# A nanobody against Cgi121, one candidate at a time

A glutamate on a surface loop of Cgi121, a subunit of the archaeal KEOPS complex, sat among arginines and tyrosines of the starting nanobody. Every structure and outcome described here came from computation, and none was confirmed by experiment.

Target sequence: MTIKIIGGIAEVGDVDEFIKTMSDIARRHSVTIQALDADRTAGAEHLRFAAEKAMRSIREGRNIAEDLGLEILLYASGKRQIERALQMGISPGRNRIAIAIVGNDAERAGKDVMEFVQEAPVLDYNERKKDLIVKTFGITDAEIEAVGEGKIPELVLERVALLDIMK

Starting nanobody: QVQLVESGGGVVQPGRSLRLSCAASGFTSPPSIMGWYRQAPGKQRELVARIYQTIGVINYADSVKGRFTISRDNSKNTMYLQMNSLKPEDTAVYYCAARLGTVMAPSPRHWGQGTQVTVSS

The predicted pose of the binder on its target:
């Protein structure tokens, strides 16, 4: 089972058309594709961890969403409700986008995805993302003080893991 | 147009076996998620067994684990439910369900019309 993470820039005119394009690629390759706003990602590890947690949740029969792609989005966003997790996805216009592809043909699916995404280093945590990530994941000043700003990605992973416990 | 057609239901005595079939047609690609649900009189529809094709996972309801086996023949677009050691409490209408399991947005779940299984004591 392969997990491929892509970070890049996508020009999205119509969100529904973009979703349809990604869904067509997913069906052609028998993979799952999920995308979210890269400004809310704390690195490729964040999405890989979310995908691994989603698959384990399904394997153990404790998943919130039946669709694997939505389960990945729930973990990656730290949200327990599908509607709230979907709000953390893509928007019309220029997107800094993070894409997770899960399946045996993920590498070939990724090549097709790259026809619509200009690869760029958007996945890593950096200081420009701090305010949005802190807001998105409900990270407190006290937590940051306790662990240090360099450990904010680890606090994000903690929020992803906490979704497991709160199910 | 998507269609799911169940077959193999019937009336059997406790302890006997039945095999249900679900033929799928009209999907643009094989559904990544297929499963069996059941609804007994006066009860809510419940999951019996489910296959996640893309990750190779099978889930069973606790009440049927060890007795029921779900399987899928992708070459025939057909899913099966082998039901062994049937009990009166297995009496229900059994529904086949499928979703493409598409990216990013909720995929619709498609249902068959159901097939009656009656286990009479």
């Amino acid at each position: 089972m392969t997990i491929k993470i892509i970070g890049g820039i996508a020009e999205v005119g119509d969100v529904d058309e973009f979703i349809k394009t990604m869904s067509d690629i997913a069906r052609r390759h028998s993979v799952t594709i999920q995308a979210l706003d890269a400004d809310r990602t704390a690195g490729a590890e964040h999405l890989r961890f979310a995908a691994e947690k989603a698959m384990r949740s399904i394997r153990e029969g404790r998943n919130i969403a039946e669709d694997l792609g939505l389960e990945i989005l729930l973990y990656a966003s730290g949200k327990r409700q599908i509607e709230r997790a979907l709000q953390m996805g893509i928007s019309p216009g220029r997107n800094r986008i993070a894409i997770a592809i899960v399946g045996n043909d993920a590498e070939r699916a990724g090549k097709d995805v790259m026809e619509f995404v200009q690869e760029a280093p958007v996945l890593d945590y950096n200081e420009r993302k701090k305010d949005l990530i802190v807001k998105t994941f409900g990270i407190t000043d006290a937590e940051i003080e306790a662990v240090g700003e360099g450990k904010i990605p680890e606090l994000v992973l903690e929020r992803v893991a906490l979704l497991d416990i709160m199910k | 147009q998507v269609q799911l057609v169940e077959s193999g239901g019937g009336v059997v005595q406790p302890g006997r076996s039945l095999r249900l079939s679900c033929a799928a047609s009209g999907f643009t690609s094989p559904p990544s998620i297929m499963g069996w649900y059941r609804q007994a009189p006066g009860k809510q529809r419940e999951l019996v067994a489910r296959i996640y094709q893309t990750i190779g996972v099978i889930n069973y309801a606790d009440s049927v684990k060890g007795r029921f086996t779900i399987s899928r023949d992708n070459s025939k677009n057909t899913m099966y439910l082998q039901m062994n050691s049937l009990k009166p409490e297995d009496t229900a209408v059994y529904y086949c369900a499928a979703r493409l399991g598409t990216v990013m947005a909720p995929s619709p779940r498609h249902w068959g019309q159901g097939t009656q299984v009656t286990v009479s004591s």

Numbering runs sequentially along each chain and follows no antibody scheme. That glutamate, target Glu66, formed salt bridges with binder Arg50, Arg99 and Arg109 and hydrogen bonds with binder Tyr37 and Tyr52. The binder's CDR2 lay against the target helix bearing Ile58, while CDR3 reached the helix bearing Ile19, Ser23 and Arg27. All substitutions were in the binder, and each candidate was built on and compared with the parent, the best design up to that point.

## CDR3 beside target Asp67 and Arg27

Ser107→Lys was evaluated for its effect on binding, and the prediction was strongly unfavorable. The serine had hydrogen-bonded to target Asp67 through both side chain and backbone. With lysine, the binder could not be placed reliably on the target. A positive charge near an aspartate looks attractive, but this close approach probably needed a short side chain.

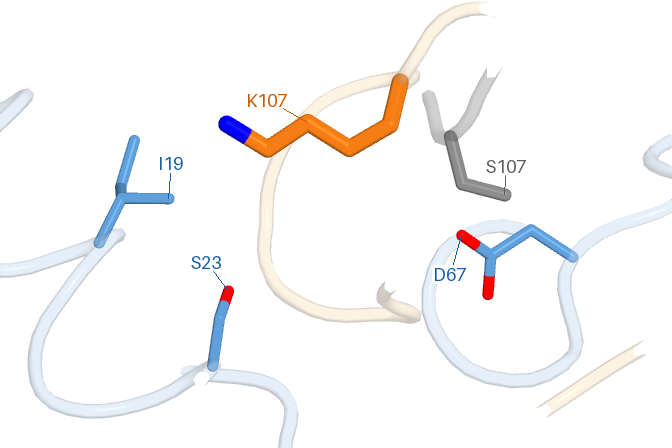
Ser107→Lys, with the old side chain in gray, the new one in orange, and target Ile19, Ser23 and Asp67 in blue. Throughout, dashed lines are the polar contacts of just the one model drawn; some don't hold up in repeat predictions, and the text doesn't count them.

Relative to the parent, Gly101→Pro was predicted to bind better. Glycine had only grazed target Asp67, whereas proline rested against target Arg27 and hydrogen-bonded to it through the binder backbone. Proline restricts the backbone far more than glycine does, so it may also have held CDR3 in a suitable shape. This candidate became the parent.

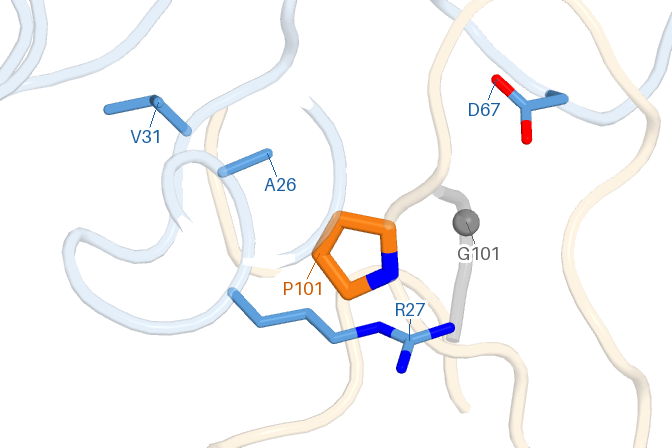
Gly101→Pro beside target Ala26, Arg27, Val31 and Asp67.

## The Glu66 loop and the Ser23 helix of the target

Grafting Tyr52→Leu onto the parent greatly loosened its predicted grip. This CDR2 tyrosine had lain against target Ile58 and Glu66 and hydrogen-bonded to the Glu66 backbone. The leucine candidate gave no dependable arrangement of the complex. Leucine is hydrophobic but has neither a flat ring nor a hydroxyl, and either loss could have mattered.

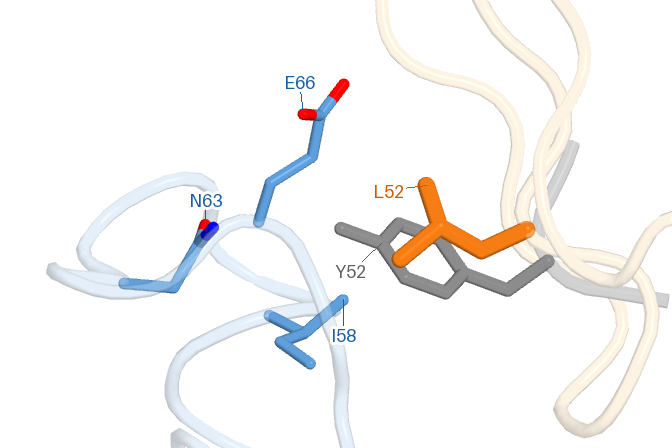
Tyr52→Leu with target Ile58, Asn63 and Glu66.

Thr102→Leu, the prediction suggested, might make the nanobody a more potent binder than the parent. Both side chains only brushed the target near Ser23, Arg27 and Asp67, so direct contacts did not explain the gain. Nearby, binder Leu100 acquired a backbone hydrogen bond to target Arg27, and binder Pro101 shifted its packing from Arg27 to Asp67, hinting that CDR3 had resettled. Leu102 was carried forward.

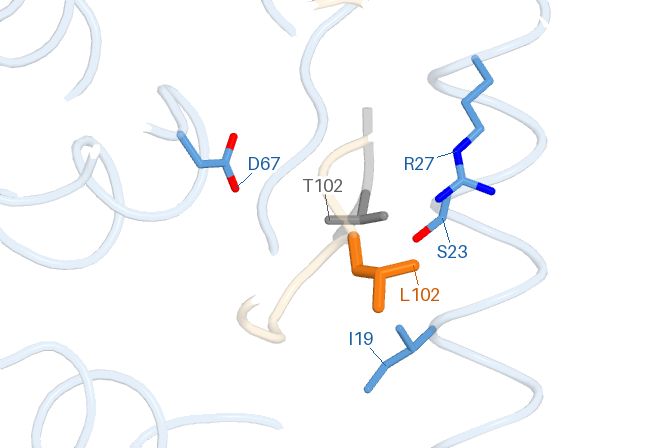
Thr102→Leu near target Ile19, Ser23, Arg27 and Asp67.

Tyr52→Ile was assessed for its effect on binding, and the computed verdict was strongly unfavorable. As with leucine, no trustworthy complex emerged once the tyrosine that touched target Ile58 and Glu66 was gone. Two differently branched aliphatic residues had fared alike, suggesting that hydrophobicity alone was insufficient here.

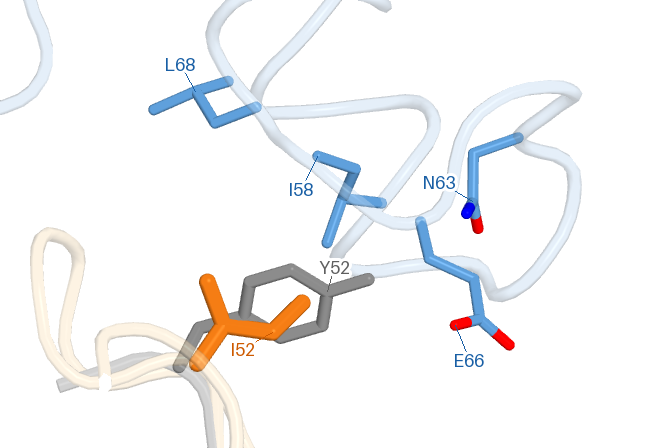
Tyr52→Ile among target Ile58, Asn63, Glu66 and Leu68.

Compared with the parent, Arg50→Thr was expected to bind far worse. The CDR2 arginine had pressed against target Glu66 and formed a salt bridge with it, while threonine made no lasting contact. Binder Ile33 and Tyr52 also lost their packing against Glu66. The arginine therefore seemed both to pair with the charge and to help seat the glutamate among its other partners.

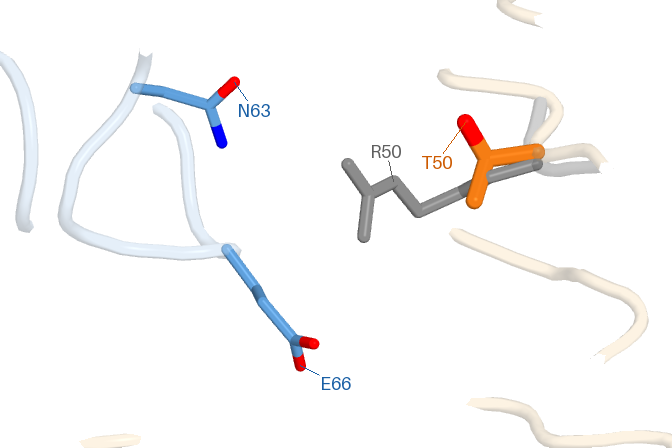
Arg50→Thr facing target Asn63 and Glu66.

## The CDR3 tip and the CDR2 turn

Introducing Met104→Gly + Arg109→Lys into the parent weakened its modelled hold. Methionine had nestled among target Ile19, Ala35, Gly89 and Ile90, but glycine made only glancing contacts. Lys109 preserved the salt bridge to target Glu66. Uncovering the hydrophobic patch was the likelier cause, although neither substitution was tested alone.

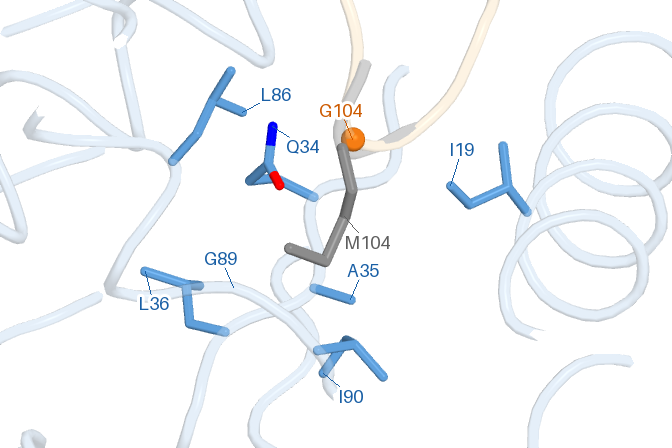
Met104→Gly with surrounding target residues, including Ile19, Ala35, Gly89 and Ile90.

Thr54→Ile was predicted to render the binder more potent than the parent. Both residues lay against target Ser30 and Val31, and isoleucine gave up the threonine's hydrogen bond to target Thr32. Its binder neighbor Ile55 gained contact with target Ile58. An interface hydrogen bond has to replace bonds to water, so added nonpolar surface may have been worth more here. Ile54 joined the parent.

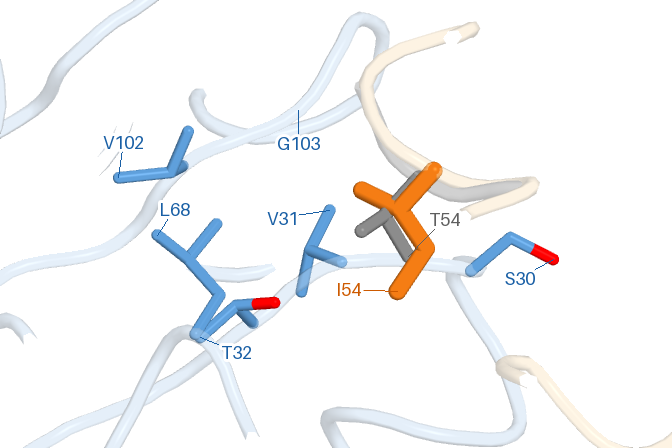
Thr54→Ile beside target Ser30, Val31, Thr32 and Leu68.

## CDR3 along the target's Ser23 helix

Leu100→Asp + Val103→Leu was evaluated for binding, and the predicted effect was unfavorable. Aspartate might have paired with target Arg27, yet it scarcely reached it, and the backbone hydrogen bond from position 100 disappeared. Leu103 kept the valine's contacts with target Met22, Ser23 and Ile33 and added Gln34, but lost the backbone hydrogen bond to Ser23. Either substitution could have disturbed the fit of the loop.

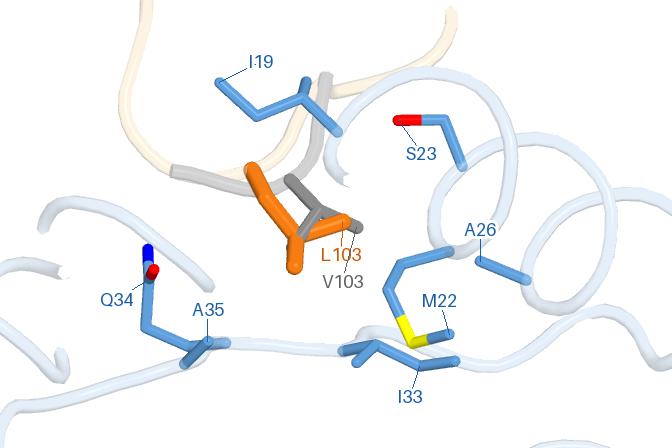
Val103→Leu against target Met22, Ser23, Ile33 and Gln34.

Relative to the parent, Arg99→His + Leu102→Ser probably bound worse, according to the prediction. Histidine, shorter and usually neutral, replaced the salt bridge to target Glu66 with a hydrogen bond. Ser102 touched the target only lightly, and the neighboring contacts that had arrived with Leu102 vanished. Lost charge and an altered loop were both plausible causes.

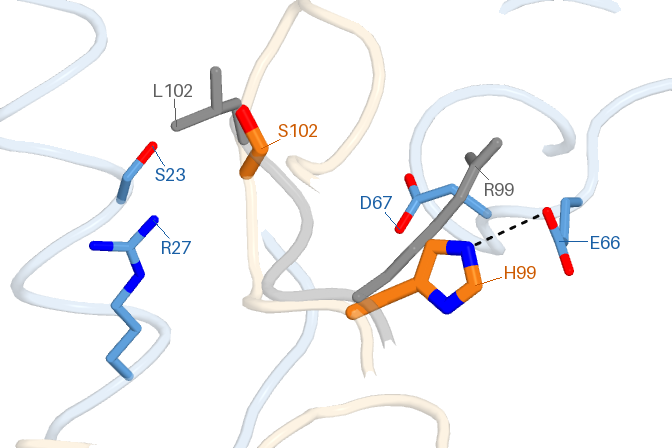
Arg99→His + Leu102→Ser with target Ser23, Arg27, Glu66 and Asp67.

Grafting Leu102→Asn + Arg109→Tyr onto the parent loosened its computed grip. Asparagine gained a hydrogen bond to target Ser23, while tyrosine offered target Glu66 a hydrogen bond in place of a salt bridge. Binder Ile33 and Arg99 also lost packing against Glu66. Like the preceding candidate, this one removed a positive charge while making position 102 polar, so the effects could not be separated.

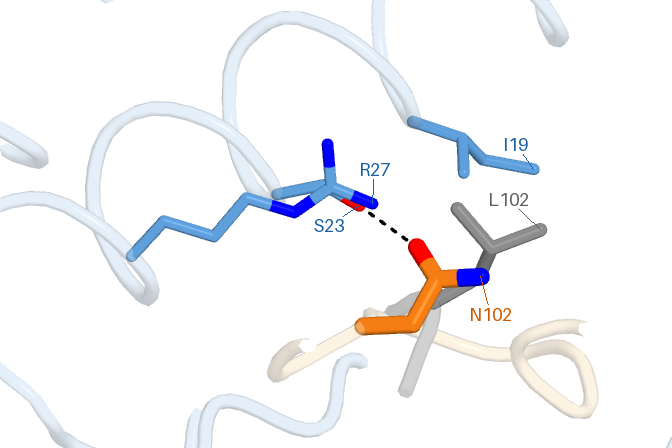
Leu102→Asn near target Ile19, Ser23 and Arg27.

## CDR2 against the target's Ile58 helix

Val57→Tyr + Ala105→Tyr was expected to leave the nanobody a less potent binder than the parent. Tyr57 retained contact with target Ile58 and Arg59, reached Met55 and hydrogen-bonded to Arg59. In CDR3, Tyr105 leaned on target Ile19 and Leu86, which alanine had merely skimmed. These gains did not explain the result, though binder Met104 lost contact with target Ala35, so the added bulk may have displaced an existing fit.

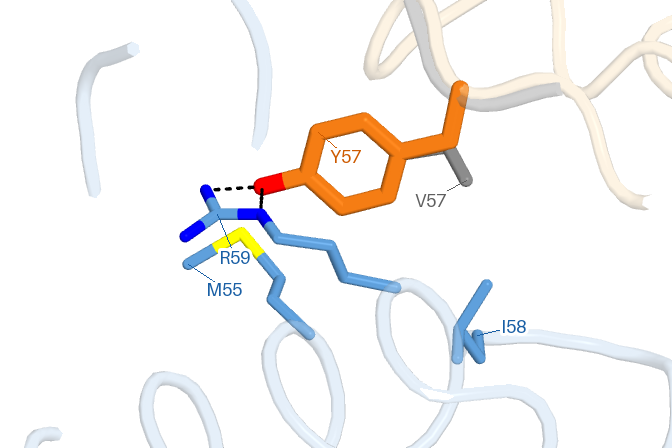
Val57→Tyr alongside target Met55, Ile58 and Arg59.

Ile55→Thr was examined for its effect on binding, and the computed call was neutral. Isoleucine had touched target Met1, Met55, Ile58 and Leu68, of which threonine kept only Met1. New contacts elsewhere, including a hydrogen bond from binder Arg50 to target Asn63, may have compensated. The parent kept Ile55.

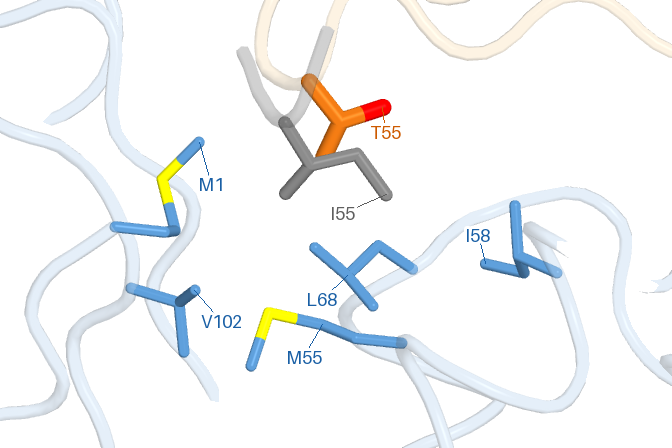
Ile55→Thr among target Met1, Met55, Ile58 and Leu68.

## Target Arg27 to Thr32 and the acidic loop

Set against the parent, Ser29→Phe + Arg99→Lys was predicted to bind better. In CDR1, serine had hardly met target Arg27, whereas phenylalanine lay against Arg27 and Arg28, and arginines are good partners for aromatic rings. Lys99 formed salt bridges with target Glu66 and Asp67, where the parent's arginine had bridged only to Glu66. Either substitution or both could have supplied the gain, and both were carried forward.

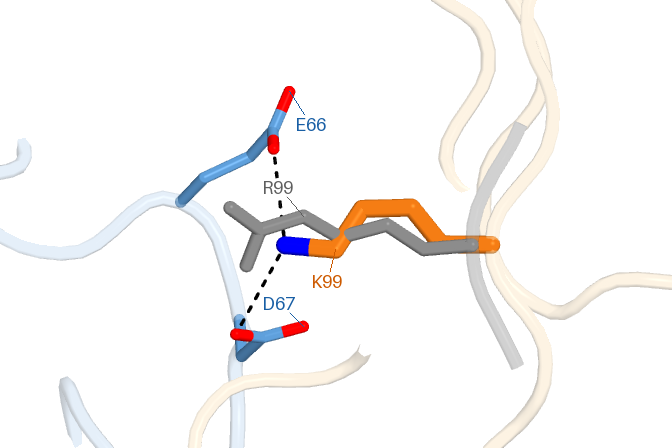
Arg99→Lys beside target Glu66 and Asp67.

Placing Ile54→Ser in the parent weakened its predicted hold. Serine restored the hydrogen bond to target Thr32 but lost contact with Ser30, and binder Ile55 no longer rested on target Ile58. Isoleucine had now outperformed both threonine and serine, supporting the inference that nonpolar bulk suited this position better than a hydroxyl.

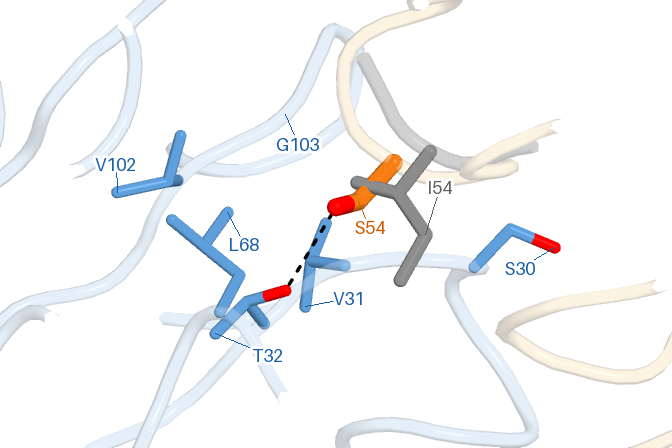
Ile54→Ser near target Ser30, Val31, Thr32 and Leu68.

## The whole interface

The best design carried Ser29→Phe + Thr54→Ile + Arg99→Lys + Gly101→Pro + Thr102→Leu. It was predicted to bind far better than the starting nanobody, and its interface was modelled with confidence.

Final sequence: QVQLVESGGGVVQPGRSLRLSCAASGFTFPPSIMGWYRQAPGKQRELVARIYQIIGVINYADSVKGRFTISRDNSKNTMYLQMNSLKPEDTAVYYCAAKLPLVMAPSPRHWGQGTQVTVSS

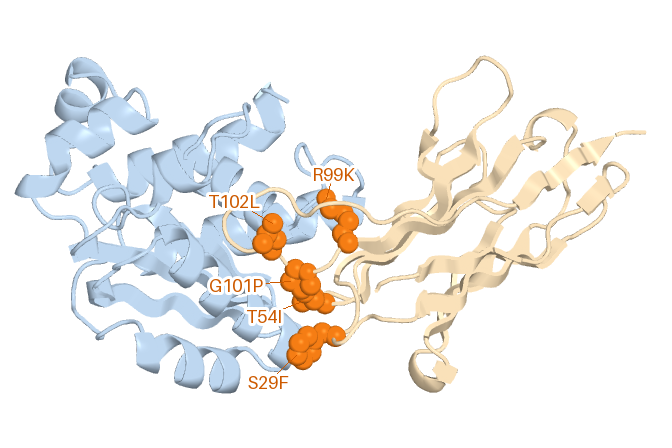
The final complex, with the target in pale blue, the binder in pale orange, and side chains that differ from the start as orange spheres.

The predictions favored a binder that surrounded target Glu66 and Asp67 with positive charges and well-placed hydrogen bonds. The clearest preferences were for binder Arg50, the aromatic Tyr52 and the small, polar Ser107. Positive residues at binder positions 99 and 109, a long hydrophobic side chain at 104 and an aromatic one at 29 also appeared favored, though only on the evidence of paired substitutions. Single substitutions supported proline at 101 and nonpolar bulk at 54 and 102, while position 55 tolerated threonine.

The predictions argued against aliphatic residues at binder position 52, a short neutral residue at 50, lysine at 107, small hydroxyl side chains at 54, and tyrosines at 57 and 105 together. Extra hydrogen bonds or a wider footprint did not by themselves improve predicted binding.